# Designing a minibinder against a CheW-like protein

The target is a CheW-like domain-containing protein from Prochlorothrix hollandica.

Target sequence: MLMLICQIKSHWYALEATHVVEVIPRVPLRQVPNTPPYIAGLLNYRGTIVPIIDLSILIENETPSQPYLSTRIIMIRYQVAGHQAWQSLGLIAEQVTETLNPSAKDIKPLNLETQGSDYLGGMILNDRGMVQCIDLDKLFVFLRSDTLLTALTPPPSLAPSP

Starting binder sequence: MKKSKEELEKEAKKLLEKYLDKNLNNFVAFMKEEFGINLDKKIVEKLKKKYLKEAFKAYKDSEGEDDFELEVYAFLFIALYKIRQELKKEIKQ

Predicted complex (target, then binder):
Amino acid sequence: MLMLICQIKSHWYALEATHVVEVIPRVPLRQVPNTPPYIAGLLNYRGTIVPIIDLSILIENETPSQPYLSTRIIMIRYQVAGHQAWQSLGLIAEQVTETLNPSAKDIKPLNLETQGSDYLGGMILNDRGMVQCIDLDKLFVFLRSDTLLTALTPPPSLAPSP
Amino acid sequence: MKKSKEELEKEAKKLLEKYLDKNLNNFVAFMKEEFGINLDKKIVEKLKKKYLKEAFKAYKDSEGEDDFELEVYAFLFIALYKIRQELKKEIKQ
């Protein structure tokens, strides 16, 4: 299972690379006032309007991501319910480093609590120490439930390109 | 030929209404399928009408950005979030 490794504040996270379209540098976002603080804004990404999530706020309950030179937006594409409909999302991380290919046995179960962390999965122990997996399927369910994010349908001219 | 302000506002209102309808219908289906929650369609329709009016007013009052679709989506997203906040109250009942 190929995993993309990123840093959010002082902690390391991993997410399945199969959902990653690309990693881009930080760019100006259209602000969307009166929305949850973890909504960093909207981006016109190659003709698709994509909401951008600040993981420092969402996962760490911290201040916004710092605008380091290393700060990146991880562009994600997810297929809803196994149908032809695709949704797009951007995730801000303060560093994106490399990929890992852990085996299933290297991923240790996490005792998931009801602290709003349903989208946090198992842990990987590697040379960086403990790496927290993010379950993107559960993250999309959470965002859709909390903000209607995945209910936003782009205009026809914003269909994703291969 | 450049579109007039009135033509863009007309188009924005049509898109706002179209996307509010589509996204709210999808959300109603999502809440039923994922959580077994049946949202009251009369409440959803009432909230849609209220926040379509607010979103269009906010669009008209804005300075406008260069990207028409990005602007429409910004006000759509705000409207959807406000509707979601109201629906949280309905779900807890």

All structures and binding outcomes here are computational predictions, and none has been measured.

## E65D + L80R + R84Y

What happens when the binder takes E65D in a loop and L80R + R84Y in helix 3? The calculation strongly disfavors the variant and finds no reliable binding pose. In the starting design, our incumbent, Glu65 has no lasting contact, Leu80 and Arg84 rest against target Leu148, and Arg84 hydrogen-bonds to the backbone of target Ser145. A charge placed against leucine may be costly, though the three mutations cannot be separated.

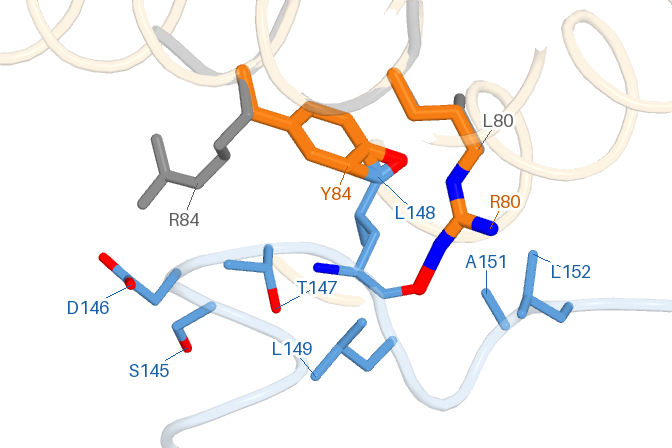
R84Y and L80R near target Ser145 and Leu148, with old side chains gray, new ones orange and target residues blue. Dashes in these pictures mark polar contacts in a single prediction; the description keeps to bonds found in a majority of the models.

## Y81F

Does binder Tyr81, in helix 3, need its hydroxyl? The calculation is essentially indifferent, so the incumbent stays. Phenylalanine still meets target Thr35, Pro36 and Thr147, giving up Asn34, which suggests that the ring does most of the work.

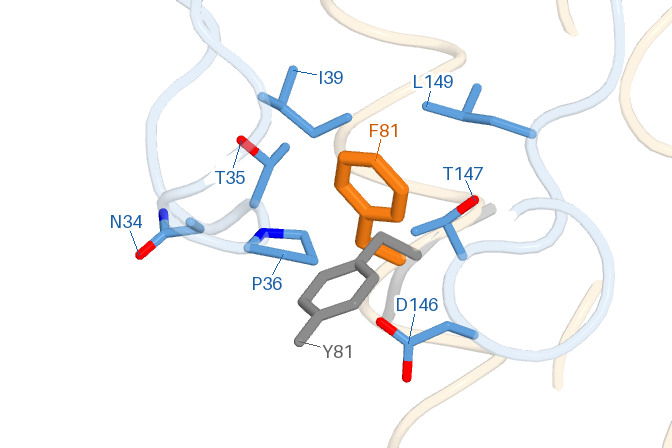
Y81F beside target Asn34, Thr35, Pro36 and Thr147.

## K88A

How does the binder respond to alanine in place of Lys88, further along helix 3? The variant is neither favored nor disfavored, and is not kept. A salt bridge to target Asp146 disappears, while binder Ile78 gains a contact with target Pro33. The bridge seems dispensable, perhaps because water competes for both charges.

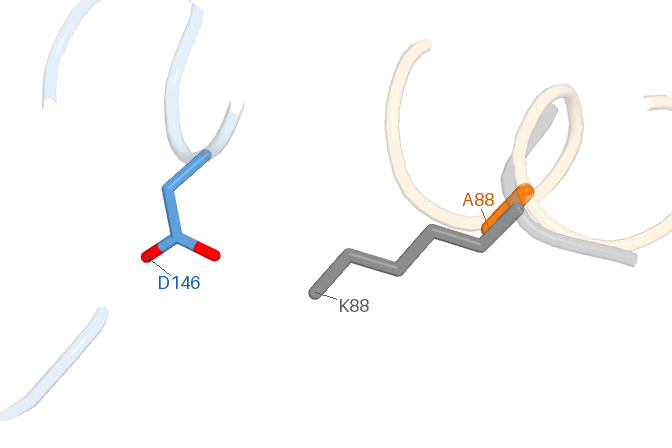
K88A beside target Asp146.

## F30W + E65D + L70A

What comes of combining F30W in helix 1, E65D in the loop and L70A in helix 3? The set is heavily disfavored, and the complex can no longer be modelled with confidence. Binder Phe30 normally lies against target Arg144 and Ser145, and Leu70 against Arg30, Leu42 and Ile49. Tryptophan could crowd the first site, or alanine leave a hollow at the second.

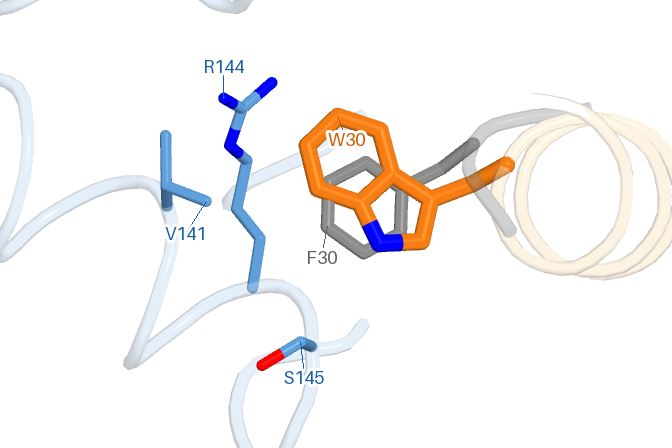
F30W near target Val141, Arg144 and Ser145.

## F27L + F30M + Y81F

How do F27L + F30M in helix 1 fare alongside Y81F? The calculation disfavors them. Binder Leu27 still reaches target Leu148, but Met30 only grazes Arg144 and Leu148, and binder Leu80 loses its contact with Leu148. A new salt bridge from binder Glu34 to target Arg144 does not rescue the variant. Since Y81F was neutral alone, the missing helix 1 rings are the likelier cause.

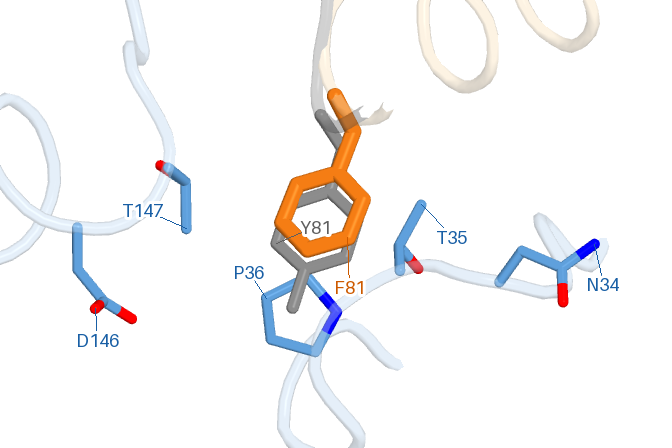
Y81F near target Asn34, Thr35 and Pro36.

## Y73V

What if binder Tyr73, in helix 3, shrinks to valine? The predicted outcome hardly moves, and the incumbent remains. Tyrosine spans target Ile49, Thr153 and Pro154, whereas valine meets Leu42 and Ile49. A smaller nonpolar group apparently serves as well here.

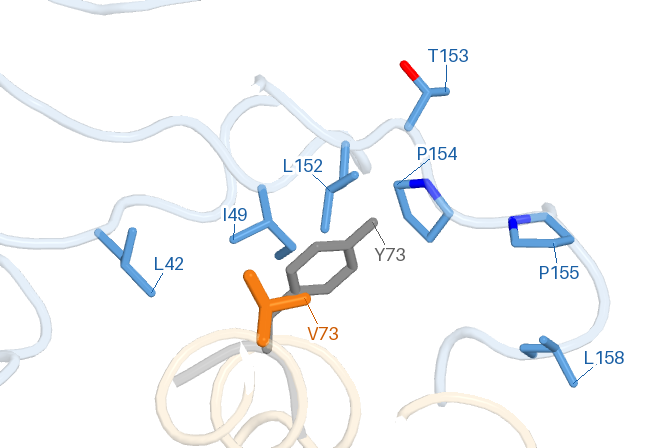
Y73V among target Leu42, Ile49, Thr153 and Pro154.

## E65D + D67S + I78M

What follows from E65D + D67S in the loop, with I78M in helix 3? This combination is disfavored. Binder Asp67 hydrogen-bonds to target Asn44 and Ile78 sits against target Val32, but their replacements only brush those partners. Either loss could matter. Asp65 stays clear of the target and a pose survives, so E65D alone is unlikely to explain the earlier collapses.

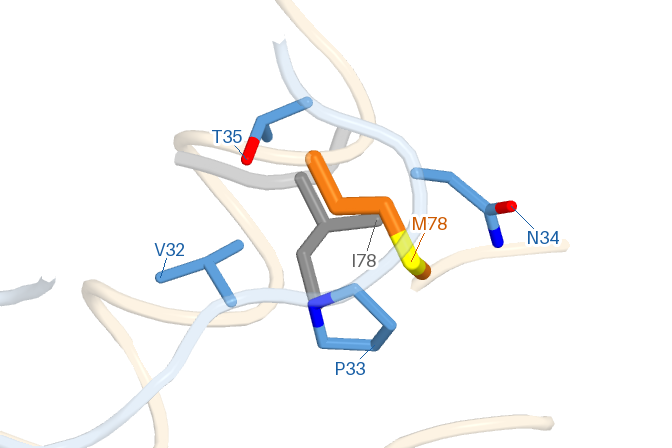
I78M near target Val32, Pro33 and Asn34.

## A74Y + F77Y + L80K

How does helix 3 respond to A74Y + F77Y + L80K? The calculation disfavors the trio by a wide margin, leaving no trustworthy pose. Binder Ala74 sits close to target Arg30, while Phe77 fills a largely nonpolar pocket of target Val32, Thr35, Ile39, Leu149 and Leu152. Extra bulk at 74, a buried hydroxyl at 77 or a charge beside target Leu148 could each be responsible.

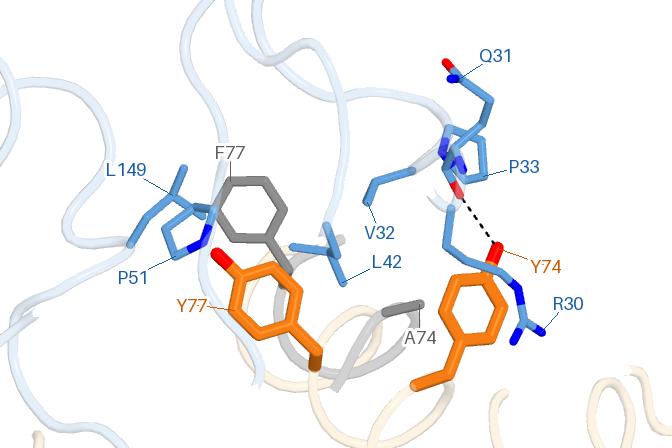
F77Y and A74Y near target Arg30, Val32 and Leu149.

## F75W

Does a larger ring at binder position 75, in helix 3, make a difference? The calculation shows no real preference, and the mutation is dropped. Both phenylalanine and tryptophan merely skim target Arg30, so the added surface finds little to cover.

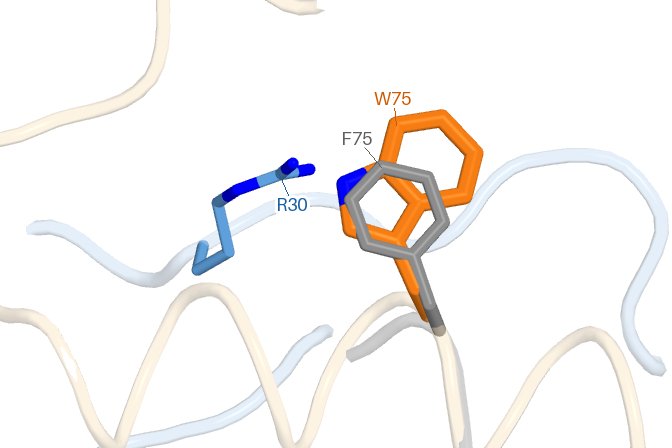
F75W beside target Arg30.

## E65K + F75Y + F77I

What about E65K in the loop with F75Y + F77I in helix 3? The variant is disfavored. Binder Lys65 and Tyr75 remain as detached from the target as their predecessors. Ile77 keeps target Val32 and Leu152 and adds Leu42, but loses Thr35, Ile39 and Leu149. An underfilled pocket is the most plausible explanation.

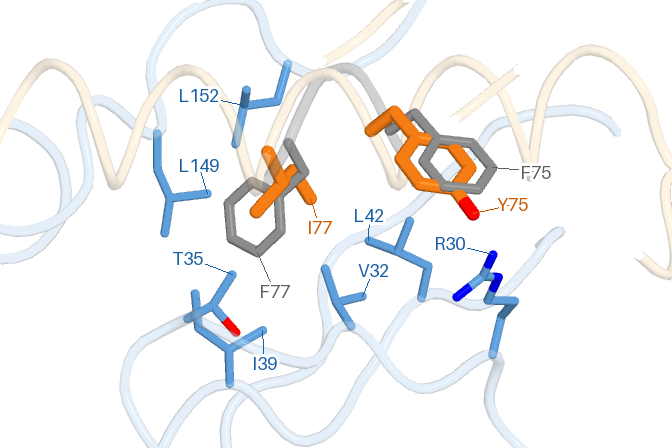
F77I and F75Y near target Arg30, Val32, Ile39 and Leu152.

## N23D + E71L + A74V

How does the design fare with N23D in helix 1 and E71L + A74V in helix 3? It is sharply disfavored, with no dependable docking arrangement. Binder Asn23 hydrogen-bonds to the backbone of target Ala151, and aspartate normally cannot act as a donor there. Leucine cannot preserve the salt bridge from binder Glu71 to target Arg30, and Val74 may crowd that same arginine. The blame cannot be assigned to any one change.

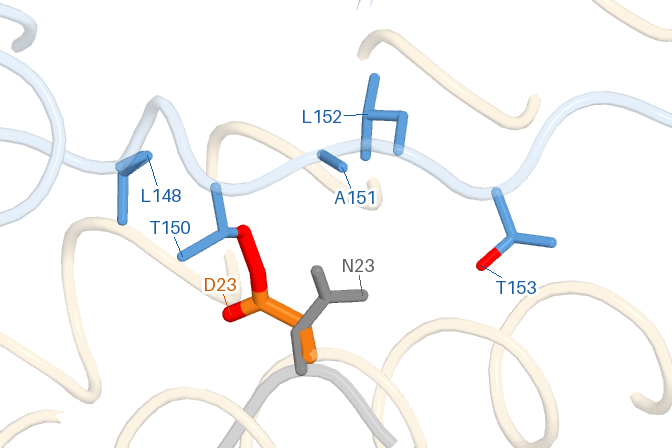
N23D near target Ala151 and Leu152.

## N23H

What does histidine do at binder position 23? It is favored by the calculation, and this variant becomes the incumbent. Asparagine's hydrogen bond and its contacts with target Ala151 and Leu152 give way to light touches on Leu148 and Thr150. The single mutation earns the credit, but the contacts do not explain why.

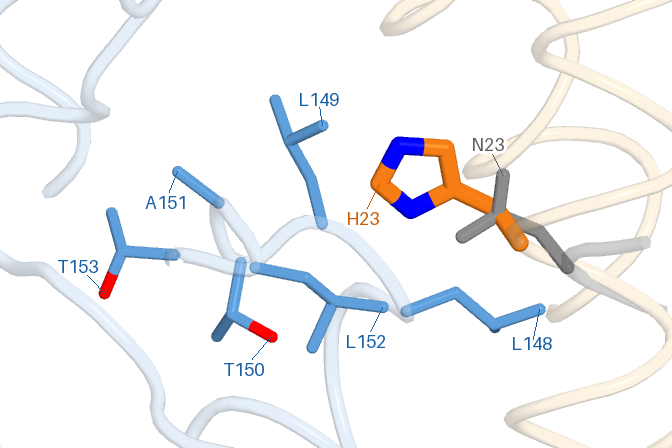
N23H near target Leu148, Thr150, Ala151 and Leu152.

## K22Y + N26D + L80A

On the His23 background, what is the effect of K22Y + N26D in helix 1 and L80A in helix 3? The calculation favors the set, and all three carry forward. Binder Lys22 leaned on target Leu152, whereas Tyr22 lies against Pro155, a common pairing of rings. Asn26 hydrogen-bonded through its backbone to target Arg144, and Asp26 now forms a salt bridge with it.

Binder Ala80 touches both target Leu148 and Leu149, and His23, Leu24 and Phe27 gain contacts nearby, although the Lys88 salt bridge drops out of this model. The smaller side chain may let the target's helix settle closer, but the gain belongs to the group.

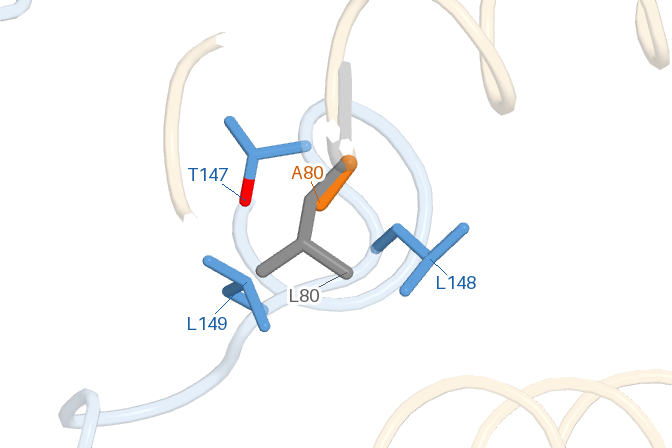
L80A beside target Leu148 and Leu149.

## F27Y + Y73L + R84L

Where does F27Y in helix 1 lead when joined by Y73L + R84L in helix 3? This variant is favored and takes over as incumbent. Binder Tyr27 keeps its contacts with target Ser145 and Leu148 and adds a hydrogen bond to the Ser145 backbone. Leu84 gives up arginine's bond to that backbone while still covering target Thr147 and Leu148. Leu73 retains target Ile49 but not Pro154.

Binder His23 also gains a hydrogen bond to the backbone of target Thr150, while a few other contacts fade. Tyrosine may be taking over the arginine's polar role, though no mutation is tested alone.

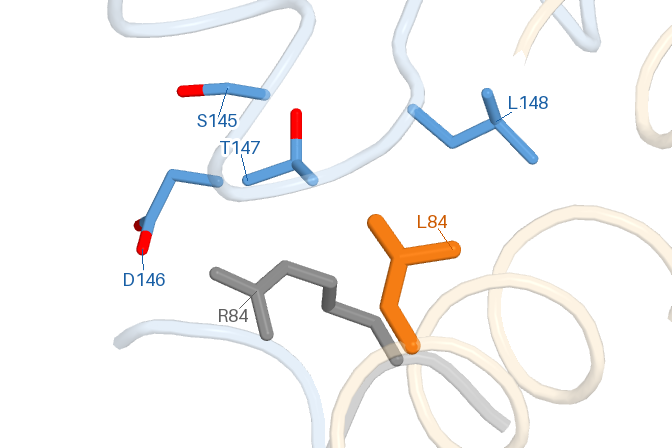
R84L near target Ser145, Thr147 and Leu148.

## L84S

What if binder Leu84 becomes a small, polar serine? The calculation rates the two about equally, so leucine stays. Serine still touches target Leu148, and binder Tyr81 picks up the contact with Thr147. A large hydrophobic side chain thus seems optional at 84.

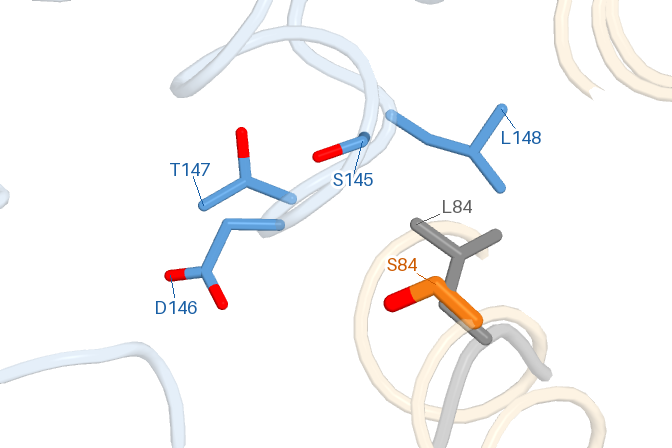
L84S beside target Thr147 and Leu148.

## F30E + E69S + L73I

How do F30E in helix 1 and E69S + L73I in helix 3 work out? They are strongly disfavored. Binder Glu30 forms a salt bridge with target Arg144, but neither it nor Tyr27 now contacts Ser145, and binder Glu34 leaves target Val141. Ser69 loosens glutamate's contact with target Ile49, while Ile73 keeps Ile49 and adds Leu152. Given the earlier tolerance at 73, losing the Phe30 ring is a leading suspect.

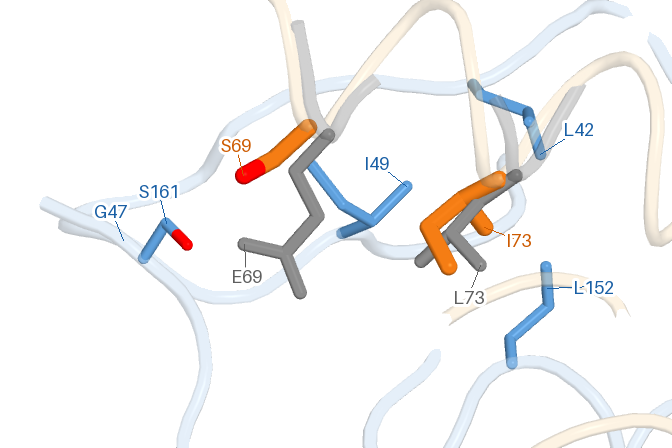
L73I and E69S near target Ile49, Leu152 and Ser161.

## F77W + L84K + K88R

What results from F77W + L84K + K88R, all in helix 3? The calculation strongly disfavors the variant. Binder Trp77 adds target Leu42 and Pro51 to its contacts but loses Thr35. Lys84 trades target Thr147 and Leu148 for a salt bridge and a backbone hydrogen bond with Asp146, which Arg88 also engages, as Lys88 does in the incumbent. The contacts do not readily explain so large a drop, although tryptophan may strain the pocket.

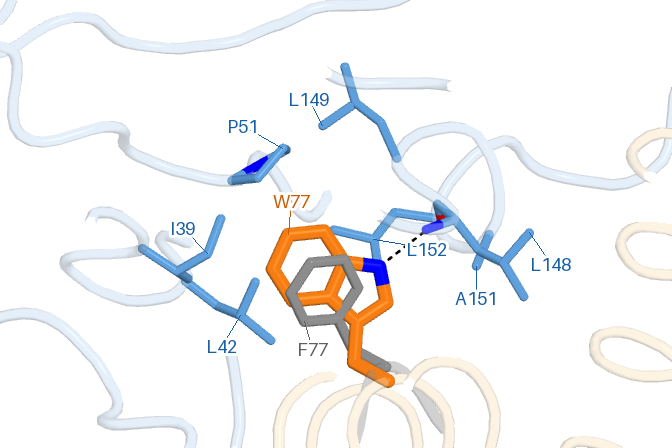
F77W among target Ile39, Leu42, Pro51, Leu149 and Leu152.

## The resulting design

The best design carries K22Y + N23H + N26D + F27Y + Y73L + L80A + R84L. The calculation favors it strongly over the start and models its interface with confidence.

Final binder sequence: MKKSKEELEKEAKKLLEKYLDYHLNDYVAFMKEEFGINLDKKIVEKLKKKYLKEAFKAYKDSEGEDDFELEVLAFLFIAAYKILQELKKEIKQ

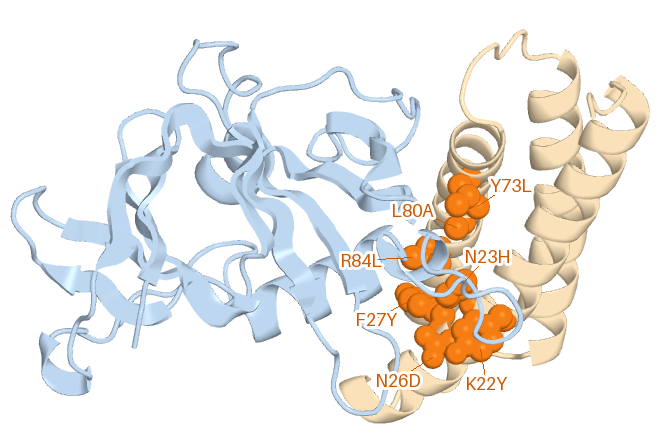
The whole final complex, with the target pale blue, the binder pale orange and side chains that differ from the start as orange spheres.

## What this target wants from a binder

The predictions favor a binder whose helices 1 and 3 together hold the target's helical stretch from Val141 to Leu152. In helix 3, they favor phenylalanine at 77, in the pocket around target Val32, Ile39 and Leu149, and small nonpolar residues at 74 and 80. Binder Leu70 and a nonpolar residue at 73 cover target Ile49, and either tyrosine or phenylalanine at 81 covers Pro36. Binder Asp67, Glu71 and Ile78 keep their contacts with target Asn44, Arg30 and Val32, though none was changed alone.

In helix 1, the favored design has rings at 19 and 22 against the target's proline-rich tail, and His23 hydrogen-bonded to the backbone of target Thr150 and Thr153. Binder Asp26 pairs with target Arg144, while Tyr27 and Phe30 cover Ser145. Of the retained mutations, only N23H is shown to help by itself.

Binder positions 75, 84 and 88 allow some latitude. The predictions advise against replacing Phe30 or Phe77, enlarging Ala74 or putting a positive charge at 80, although each warning comes from combined mutations. They also give little reason to chase salt bridges at the expense of a close fit, since several disfavored variants gain one.